Substitutions in a nanobody directed at a WD domain, G-beta repeat protein from Nostocales

Target sequence: MHNFSIGIDPVNAVAISPDGKTFAIGSLSREIQLWDLKTVKVVNKLSGHGGGIYALAWSKDGKTLISGSGDKSIKIWRM

Starting nanobody (VHH), numbered sequentially along the chain: QVQLVESGGGLVQAGDSLRLSCAASGRAGSNDFTGWFRQALGKEREFVAVIFLSSGNSYYTDSVKGRFTISRDNAKNTVYLQMNSLKPEDTAVYYCARIRVSFGYDDDDEGNKTYWGQGTQVTVSS

Folding the sequences together gives this model.
């Protein structure tokens, strides 16, 4: 059973890409959303963490997003 | 349905300060944030600053760090942009946007919504 509307969780982590065009948003709901800052629309969703997202950071070249989670893991996402 | 009204723009001299306000008609949700964006004549709209309404965390584009401060008053459902040490390159129409984020498995985001204000002109003369 999926409960997709109930978990309106606070946004807990944000990172703006170095080129200023994308921001990554993470919440206690374990999902990361990538937003295009020009259109202000979600353009990708990253799943795989087993806990909430506490930290997000972009590499300097903007090709790698790093996430830290309450599941005690760090994930590396290649763009 | 959320309506946003920006105010506080105007014509000022380089080095001056302005404070923009973004008043919203609807109550903020737990995943809502408010961003300020600006569009100079002949250029694409660009991100300026964002504040998350539940936590108060804020983020800025590099060109305004140390000069602009975004803040909120949740009781008044209003977000402010304090703009100090203004430069001619800050000249633009400034828009606020309320972004409602919904996390879940839906493929297309009826739950994710962006509401825009009409904009307020800021002109900084040298």
């Amino acid at each position: 059973m999926h409960n997709f509307s109930i978990g309106i969780d606070p946004v807990n982590a944000v990172a703006i890409s170095p080129d200023g065009k994308t921001f990554a948003i993470g919440s206690l709901s374990r999902e990361i959303q990538l937003w295009d800052l020009k259109t202000v629309k979600v353009v990708n969703k990253l799943s795989g963490h087993g806990g909430g997202i506490y930290a997000l950071a972009w590499s300097k070249d903007g090709k790698t997003l790093i996430s830290g989670s309450g599941d005690k893991s760090i994930k590396i996402w290649r763009m | 349905q959320v309506q946003l009204v920006e105010s506080g723009g105007g014509l000022v001299q380089a080095g001056d300060s302005l404070r923009l306000s973004c008043a919203a008609s609807g109550r903020a949700g737990s995943n809502d944030f408010t961003g300020w964006f600006r569009q100079a004549l002949g250029k694409e709209r660009e991100f300026v600053a964002v504040i998350f309404l539940s936590s108060g965390n804020s983020y800025y584009t590099d060109s305004v760090k140390g000069r602009f401060t975004i803040s909120r008053d949740n009781a008044k459902n209003t977000v402010y942009l304090q703009m100090n040490s203004l430069k001619p390159e800050d000249t633009a129409v400034y828009y606020c946007a309320r972004i409602r984020v919904s996390f879940g498995y839906d493929d297309d985001d009826e739950g994710n919504k962006t509401y825009w204000g009409q904009g307020t002109q800021v002109t900084v003369s040298s």

The structures and binding effects described here, however plausible, were computed rather than measured.

Design 1. G was changed to L at position 29, in CDR1, where the glycine had no steady contact with the target. The substitution was predicted to help binding relative to the starting nanobody. L29 made no steady contact either, although the binder's F103 gained packing against target D9. Any benefit was probably indirect, perhaps because replacing a flexible glycine restricted the loop. This design became the baseline.

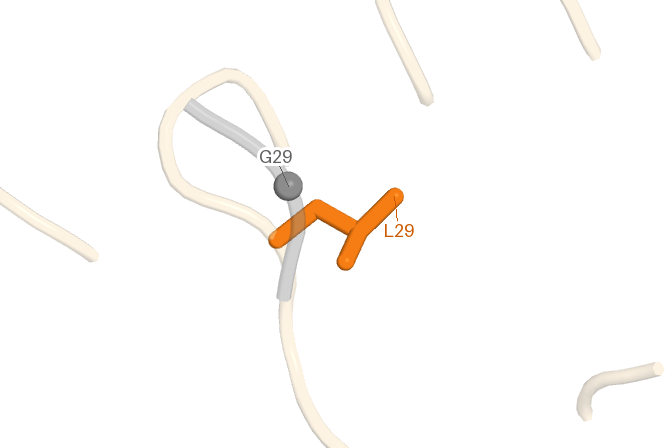
G to L at position 29, with no target residue near enough to draw; close-ups show the old side chain in gray, the new in orange and target residues in blue. Here and below, any dashes link polar atoms that lie close in one sampled model; the text goes by what most predictions agree on, which may be fewer bonds.

Design 2. Two CDR2 substitutions were combined, F to A at position 52 and Y to W at position 59. F52 had packed against target V11, V14 and F23, and Y59 against V14 and I16. Predicted engagement of the target intensified greatly. A52 made no steady contact, W59 retained V14 and I16, and the binder's framework F37 gained target L37. The larger indole may have covered this hydrophobic patch better, or removing the phenyl ring may have relieved crowding, but the effects were not separated. Both substitutions were carried into the new baseline.

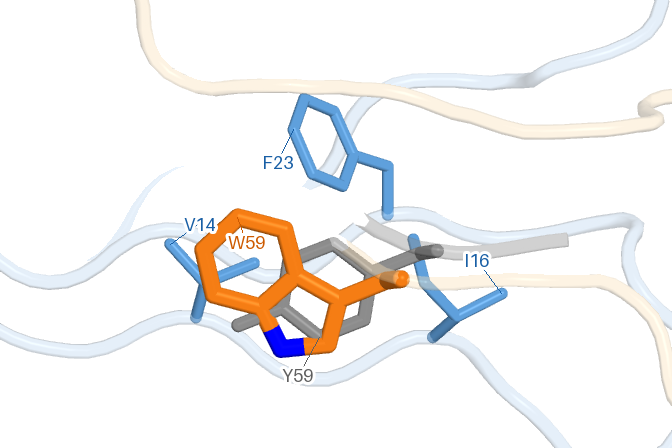
Y to W at position 59, with target V14, I16 and F23.

Design 3. S was changed to A at position 30, a CDR1 site that only grazed target I8. Compared with the baseline, the substitution was predicted to leave affinity about the same. A30 had no steady contact, and the serine hydroxyl apparently contributed little in this setting. The baseline was kept.

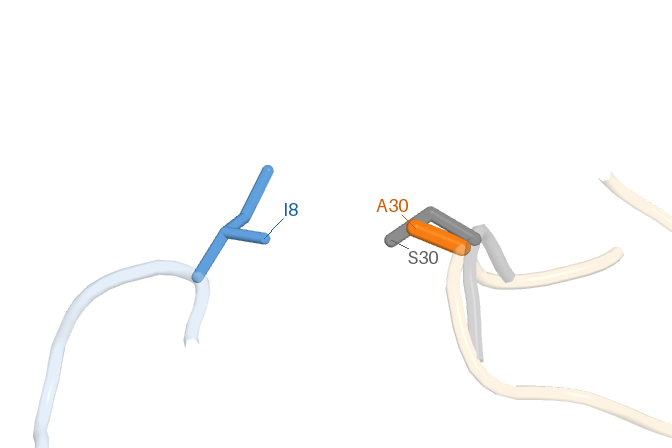
S to A at position 30, with target I8.

Design 4. F to W at position 33 (CDR1) was paired with R to K at position 100 (CDR3). F33 had rested against target V11, V14 and F23, while R100 only brushed W35. The variant was modelled as a much weaker binder than the baseline and was set aside. Both new residues kept the old contacts, but the binder's N31 lost its packing on target P10 and its hydrogen bonds to the backbone of D9 and V11. The bulkier indole may have displaced CDR1, although the lysine could also have contributed.

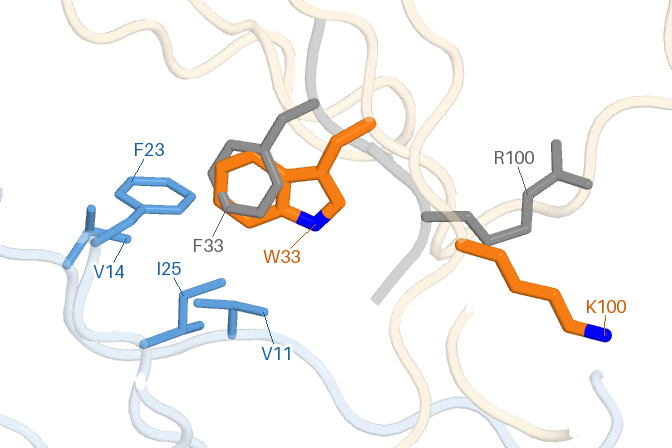
F to W at position 33 and R to K at position 100, with target V11, V14, F23 and I25.

Design 5. S to L at position 30 was combined with F to Y at position 103, in CDR3. S30 had lightly touched target I8, and F103 had packed against D9, V11, S27, E31 and Q33. The predicted outcome for engagement was a loss, and the baseline stood. L30 packed on I8 and P10, while Y103 gained S29 but gave up D9 and V11. The binder's N31 again lost P10 and its backbone hydrogen bonds, which the new packing apparently did not offset. Either substitution could have been responsible.

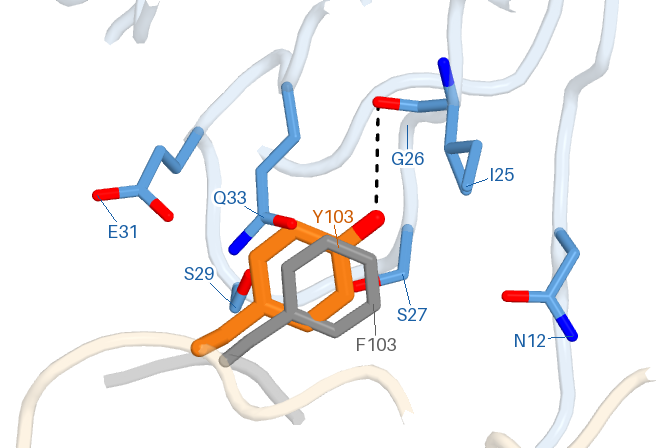
F to Y at position 103, with target N12, I25, G26, S27, S29, E31 and Q33.

Design 6. N was changed to F at position 31, in CDR1. The asparagine had hydrogen-bonded to the backbone of target D9 and V11 and packed on P10 and V11. The variant was expected to bind far less strongly than the baseline and was not retained. F31 found no steady contact, and the binder shifted on the target. A phenyl ring cannot replace an amide's hydrogen bonds and was probably too large for the site.

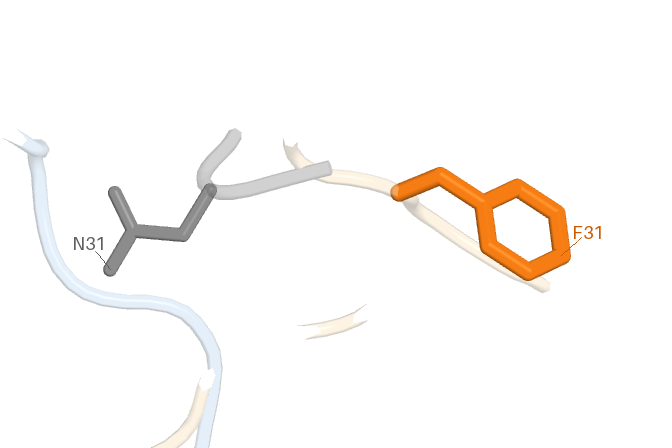
N to F at position 31, with the baseline binder overlaid on the variant's pose and no target residue near enough to draw.

Design 7. Two CDR3 residues were replaced, Y to F at position 105 and N to M at position 112. Y105 had formed a backbone hydrogen bond with target K45, and N112 had packed on W35 and V42. The pair was predicted to hurt binding severely and was dropped. F105 had no steady contact. M112 added V40 and K41, but the binder's T114 lost its hydrogen bond to the V40 backbone. Broader packing apparently did not repay the lost polar contacts, though neither substitution was tested alone.

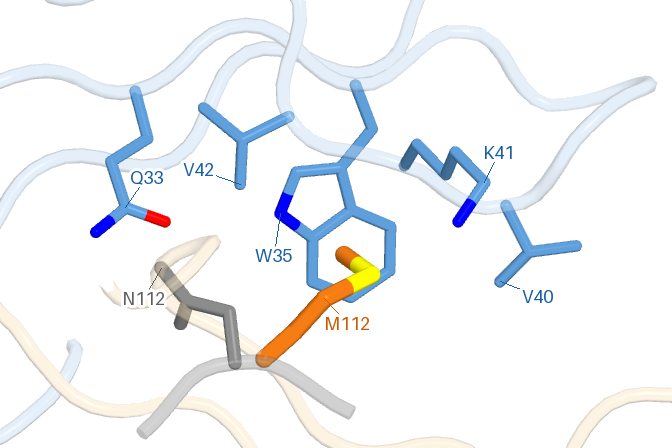
N to M at position 112, with target Q33, W35, V40, K41 and V42.

Design 8. G was changed to R at position 104, where the CDR3 backbone had hydrogen-bonded to target E31. Computed engagement persisted essentially unchanged, and the baseline was kept. R104 only skimmed target G7, and neither the E31 bond nor that between the binder's Y105 and target K45 remained. The contacts did not explain this tolerance, unless those bonds contributed little.

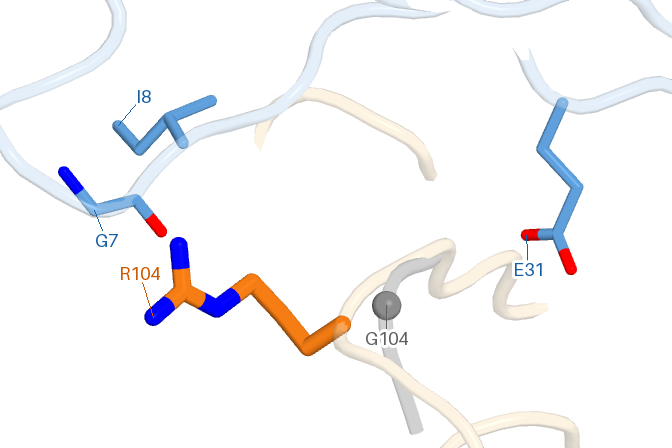
G to R at position 104, with target G7, I8 and E31.

Design 9. F was changed to D at position 33, whose ring had lain against target V11, V14 and F23. Relative to the baseline, the substitution was predicted to reduce affinity sharply, and it was discarded. The binder could not be placed on the target with confidence, so no new contacts could be assigned. A short, charged carboxylate would be expected to fill this nonpolar site poorly and be costly to bury.

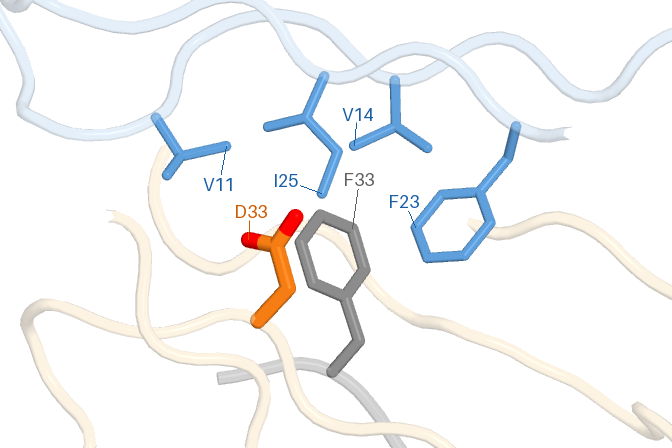
F to D at position 33, with target V11, V14, F23 and I25.

Design 10. G to R at position 104 was combined with N to D at position 112. G104 had made the backbone hydrogen bond to target E31, and N112 had contacted W35 and V42. The modelled variant was much the weaker binder, leaving the baseline in place. R104 formed a salt bridge with E31 and a hydrogen bond to S47, and D112 kept the old packing. The binder's F103 lost target D9, and Y105 lost K45. Because the arginine alone had been neutral, the aspartate was the likelier cause, perhaps by placing charge against nonpolar side chains.

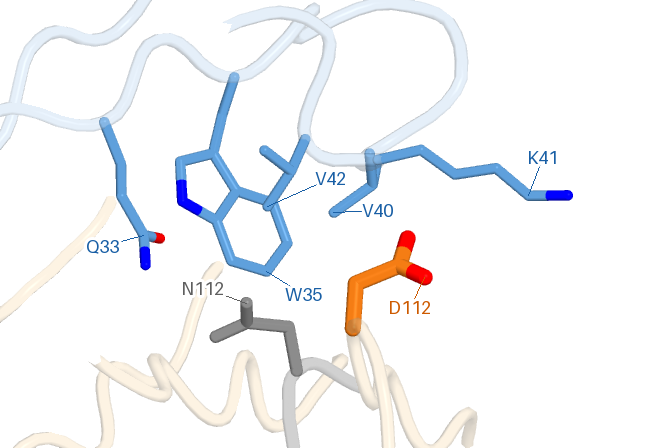
N to D at position 112, with target Q33, W35, V40, K41 and V42.

Design 11. N was changed to W at position 31, replacing the amide that had engaged target D9, P10 and V11. The computed outcome was a large loss of engagement, and the substitution was not kept. W31 made no steady contact, the pose moved, and the binder's F103 exchanged target D9 and V11 for S29. As with phenylalanine, a large ring seemed unable to take the asparagine's place against the target backbone.

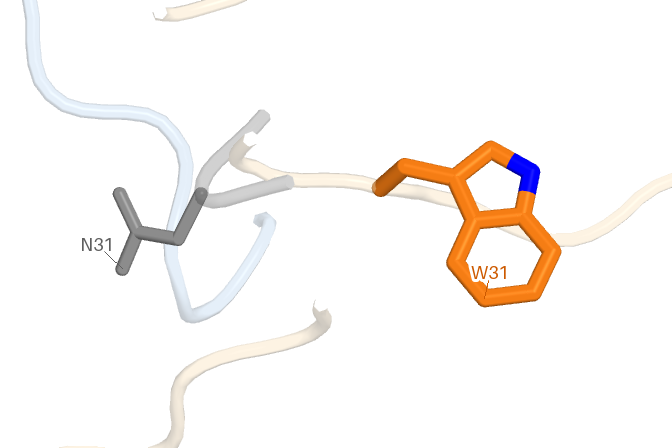
N to W at position 31, with the baseline binder overlaid on the variant's pose and no target residue near enough to draw.

Design 12. F to M at position 33 was paired with N to Q at position 112. F33 had contacted target V11, V14 and F23, and N112 had contacted W35 and V42. The variant was predicted to bind much less strongly than the baseline, which was retained. M33 traded V14 for I25, and Q112 kept only W35. The binder's W59 gained a hydrogen bond to the V14 backbone, but N31 lost P10 and its own hydrogen bonds. Flexible methionine may have supported CDR1 less well than the ring, although the glutamine could share the responsibility.

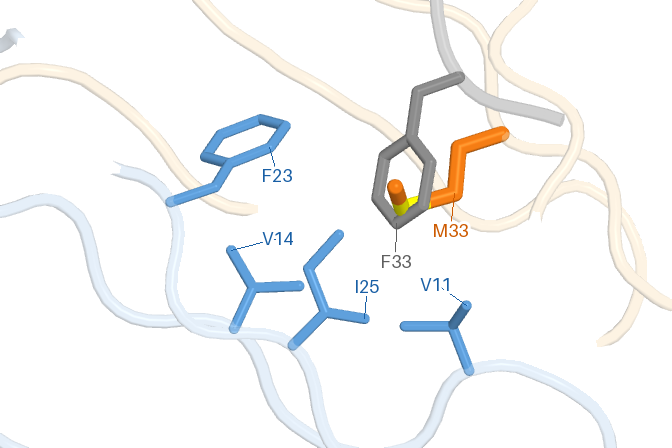
F to M at position 33, with target V11, V14, F23 and I25.

Design 13. F to L at position 33 accompanied R to D at position 100. F33 had occupied the patch of target V11, V14 and F23, and R100 had grazed W35. Together they were predicted to hurt binding greatly, and neither was kept. The pose shifted, L33 traded V14 for I25, and D100 still only grazed W35. The binder's W59 left target I16, gaining A13 and a hydrogen bond to the V14 backbone, while N31 lost packing on V11 and F103 lost D9. The smaller leucine, the charge reversal or both may have reseated the binder.

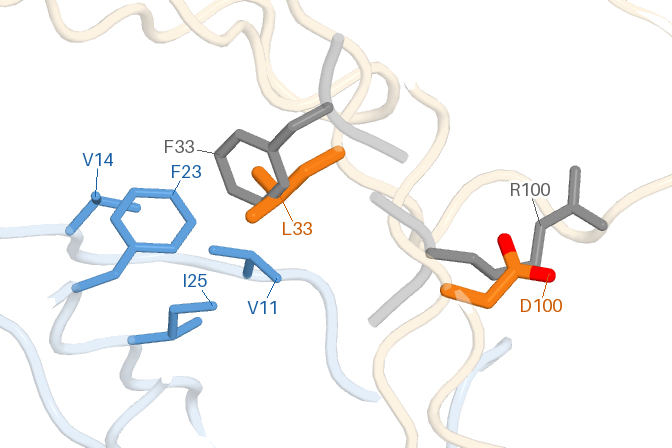
F to L at position 33 and R to D at position 100, with target V11, V14, F23 and I25.

Design 14. N was changed to L at position 31, where the amide had bonded to the backbone of target D9 and V11. Predicted engagement waned, and the baseline stood. L31 packed only on P10. The binder's F103 exchanged target D9 and V11 for S29, and G104 lost its bond to E31. Leucine approximates asparagine in size but has no hydrogen-bonding side chain, which may explain a real but milder loss than with the aromatic residues.

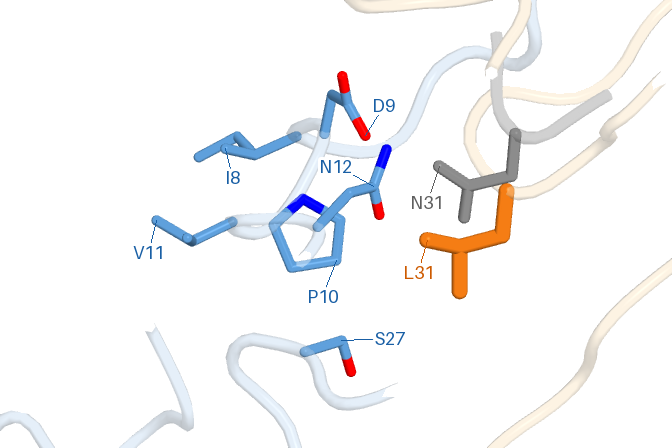
N to L at position 31, with target I8, D9, P10, V11, N12 and S27.

Design 15. V to T at position 50, in CDR2, was combined with F to Y at position 103. V50 had packed on target F23, and F103 on D9, V11, S27, E31 and Q33. The pair was expected to reduce affinity relative to the baseline and was not adopted. T50 kept F23, Y103 again left D9 and V11 for S29, and the binder's G104 lost its bond to E31. The recurrence suggested that the tyrosine hydroxyl repositioned the ring, although a polar threonine beside F23 may also have been unfavorable.

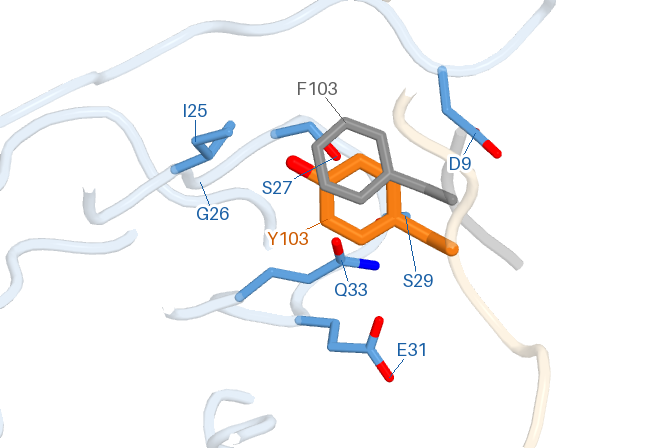
F to Y at position 103, with target D9, I25, G26, S27, S29, E31 and Q33.

Design 16. N was changed to S at position 112, which had packed against target W35 and V42. This variant was modelled as a weaker binder than the baseline and was set aside. S112 retained W35 and gained a hydrogen bond to Q33 but no longer reached V42. The new bond apparently did not compensate for the shorter side chain's reduced packing.

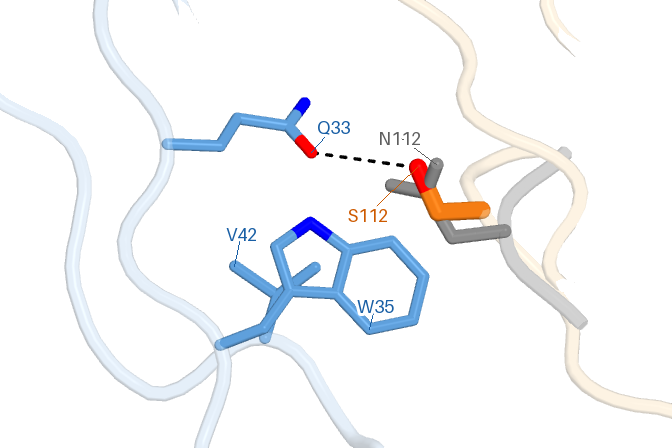
N to S at position 112, with target Q33, W35 and V42.

Design 17. Two CDR3 substitutions were made, F to T at position 103 and K to V at position 113. F103 had spanned target D9, V11, S27, E31 and Q33, whereas K113 only brushed W35. The predicted result was a large loss of engagement, and neither was retained. T103 merely grazed S29, V113 stayed marginal at W35, and the binder's N31 lost its hydrogen bonds and its packing on V11. Removal of the ring was the more probable cause, though it was not isolated.

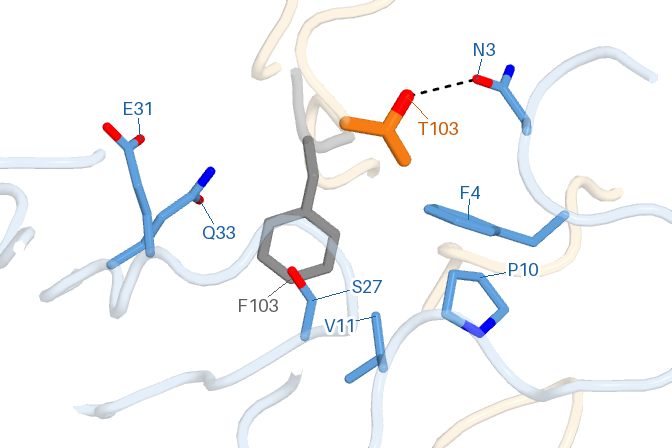
F to T at position 103, with target N3, F4, P10, V11, S27, E31 and Q33.

The best design overall was design 2, carrying G to L at position 29, F to A at position 52 and Y to W at position 59. Its interface was modelled with confidence, and it was predicted to bind far better than the starting nanobody.

Final sequence: QVQLVESGGGLVQAGDSLRLSCAASGRALSNDFTGWFRQALGKEREFVAVIALSSGNSWYTDSVKGRFTISRDNAKNTVYLQMNSLKPEDTAVYYCARIRVSFGYDDDDEGNKTYWGQGTQVTVSS

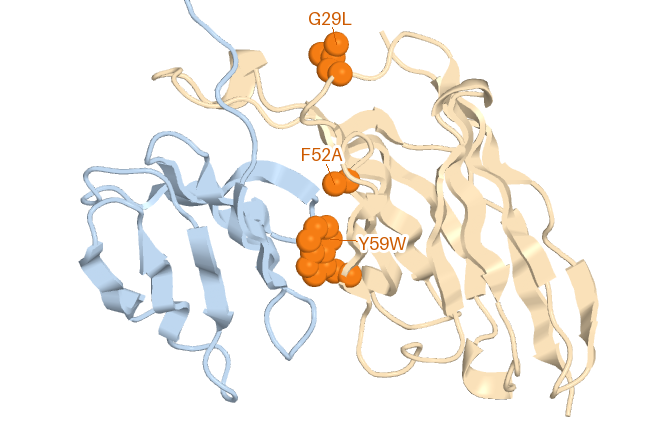
The final complex, with the target in pale blue, the binder in pale orange and side chains differing from the start as orange spheres.

The predictions favored a binder that covered the target's hydrophobic strands while anchoring to exposed backbone. In CDR1, position 31 called for a small hydrogen-bonding amide against the backbone of target D9 and V11, and position 33 for phenylalanine against V11, V14 and F23. In CDR2, tryptophan at 59, over target V14 and I16, was favored together with alanine at 52. In CDR3, the preferred residues were phenylalanine at 103, reaching from target D9 and V11 to S27, E31 and Q33, and neutral, medium-sized asparagine at 112, against W35 and V42. The preferences at 33 and 103 rested mostly on paired substitutions.

Unvaried binder residues completed the modelled interface. F37, F47, I99, V101 and W116 supplied nonpolar packing across target V11, I16, I25, W35, L37 and V40, while E44 paired with target K38 and T114 bonded to the V40 backbone. Leucine was favored at the noncontacting position 29, and alanine at 30 and arginine at 104 were tolerated. The predictions argued against hydrophobic replacements at 31, charge at 33, and serine or probably aspartate at 112. Added contacts brought no predicted gain in any design that also gave up the backbone hydrogen bonds of the binder's N31.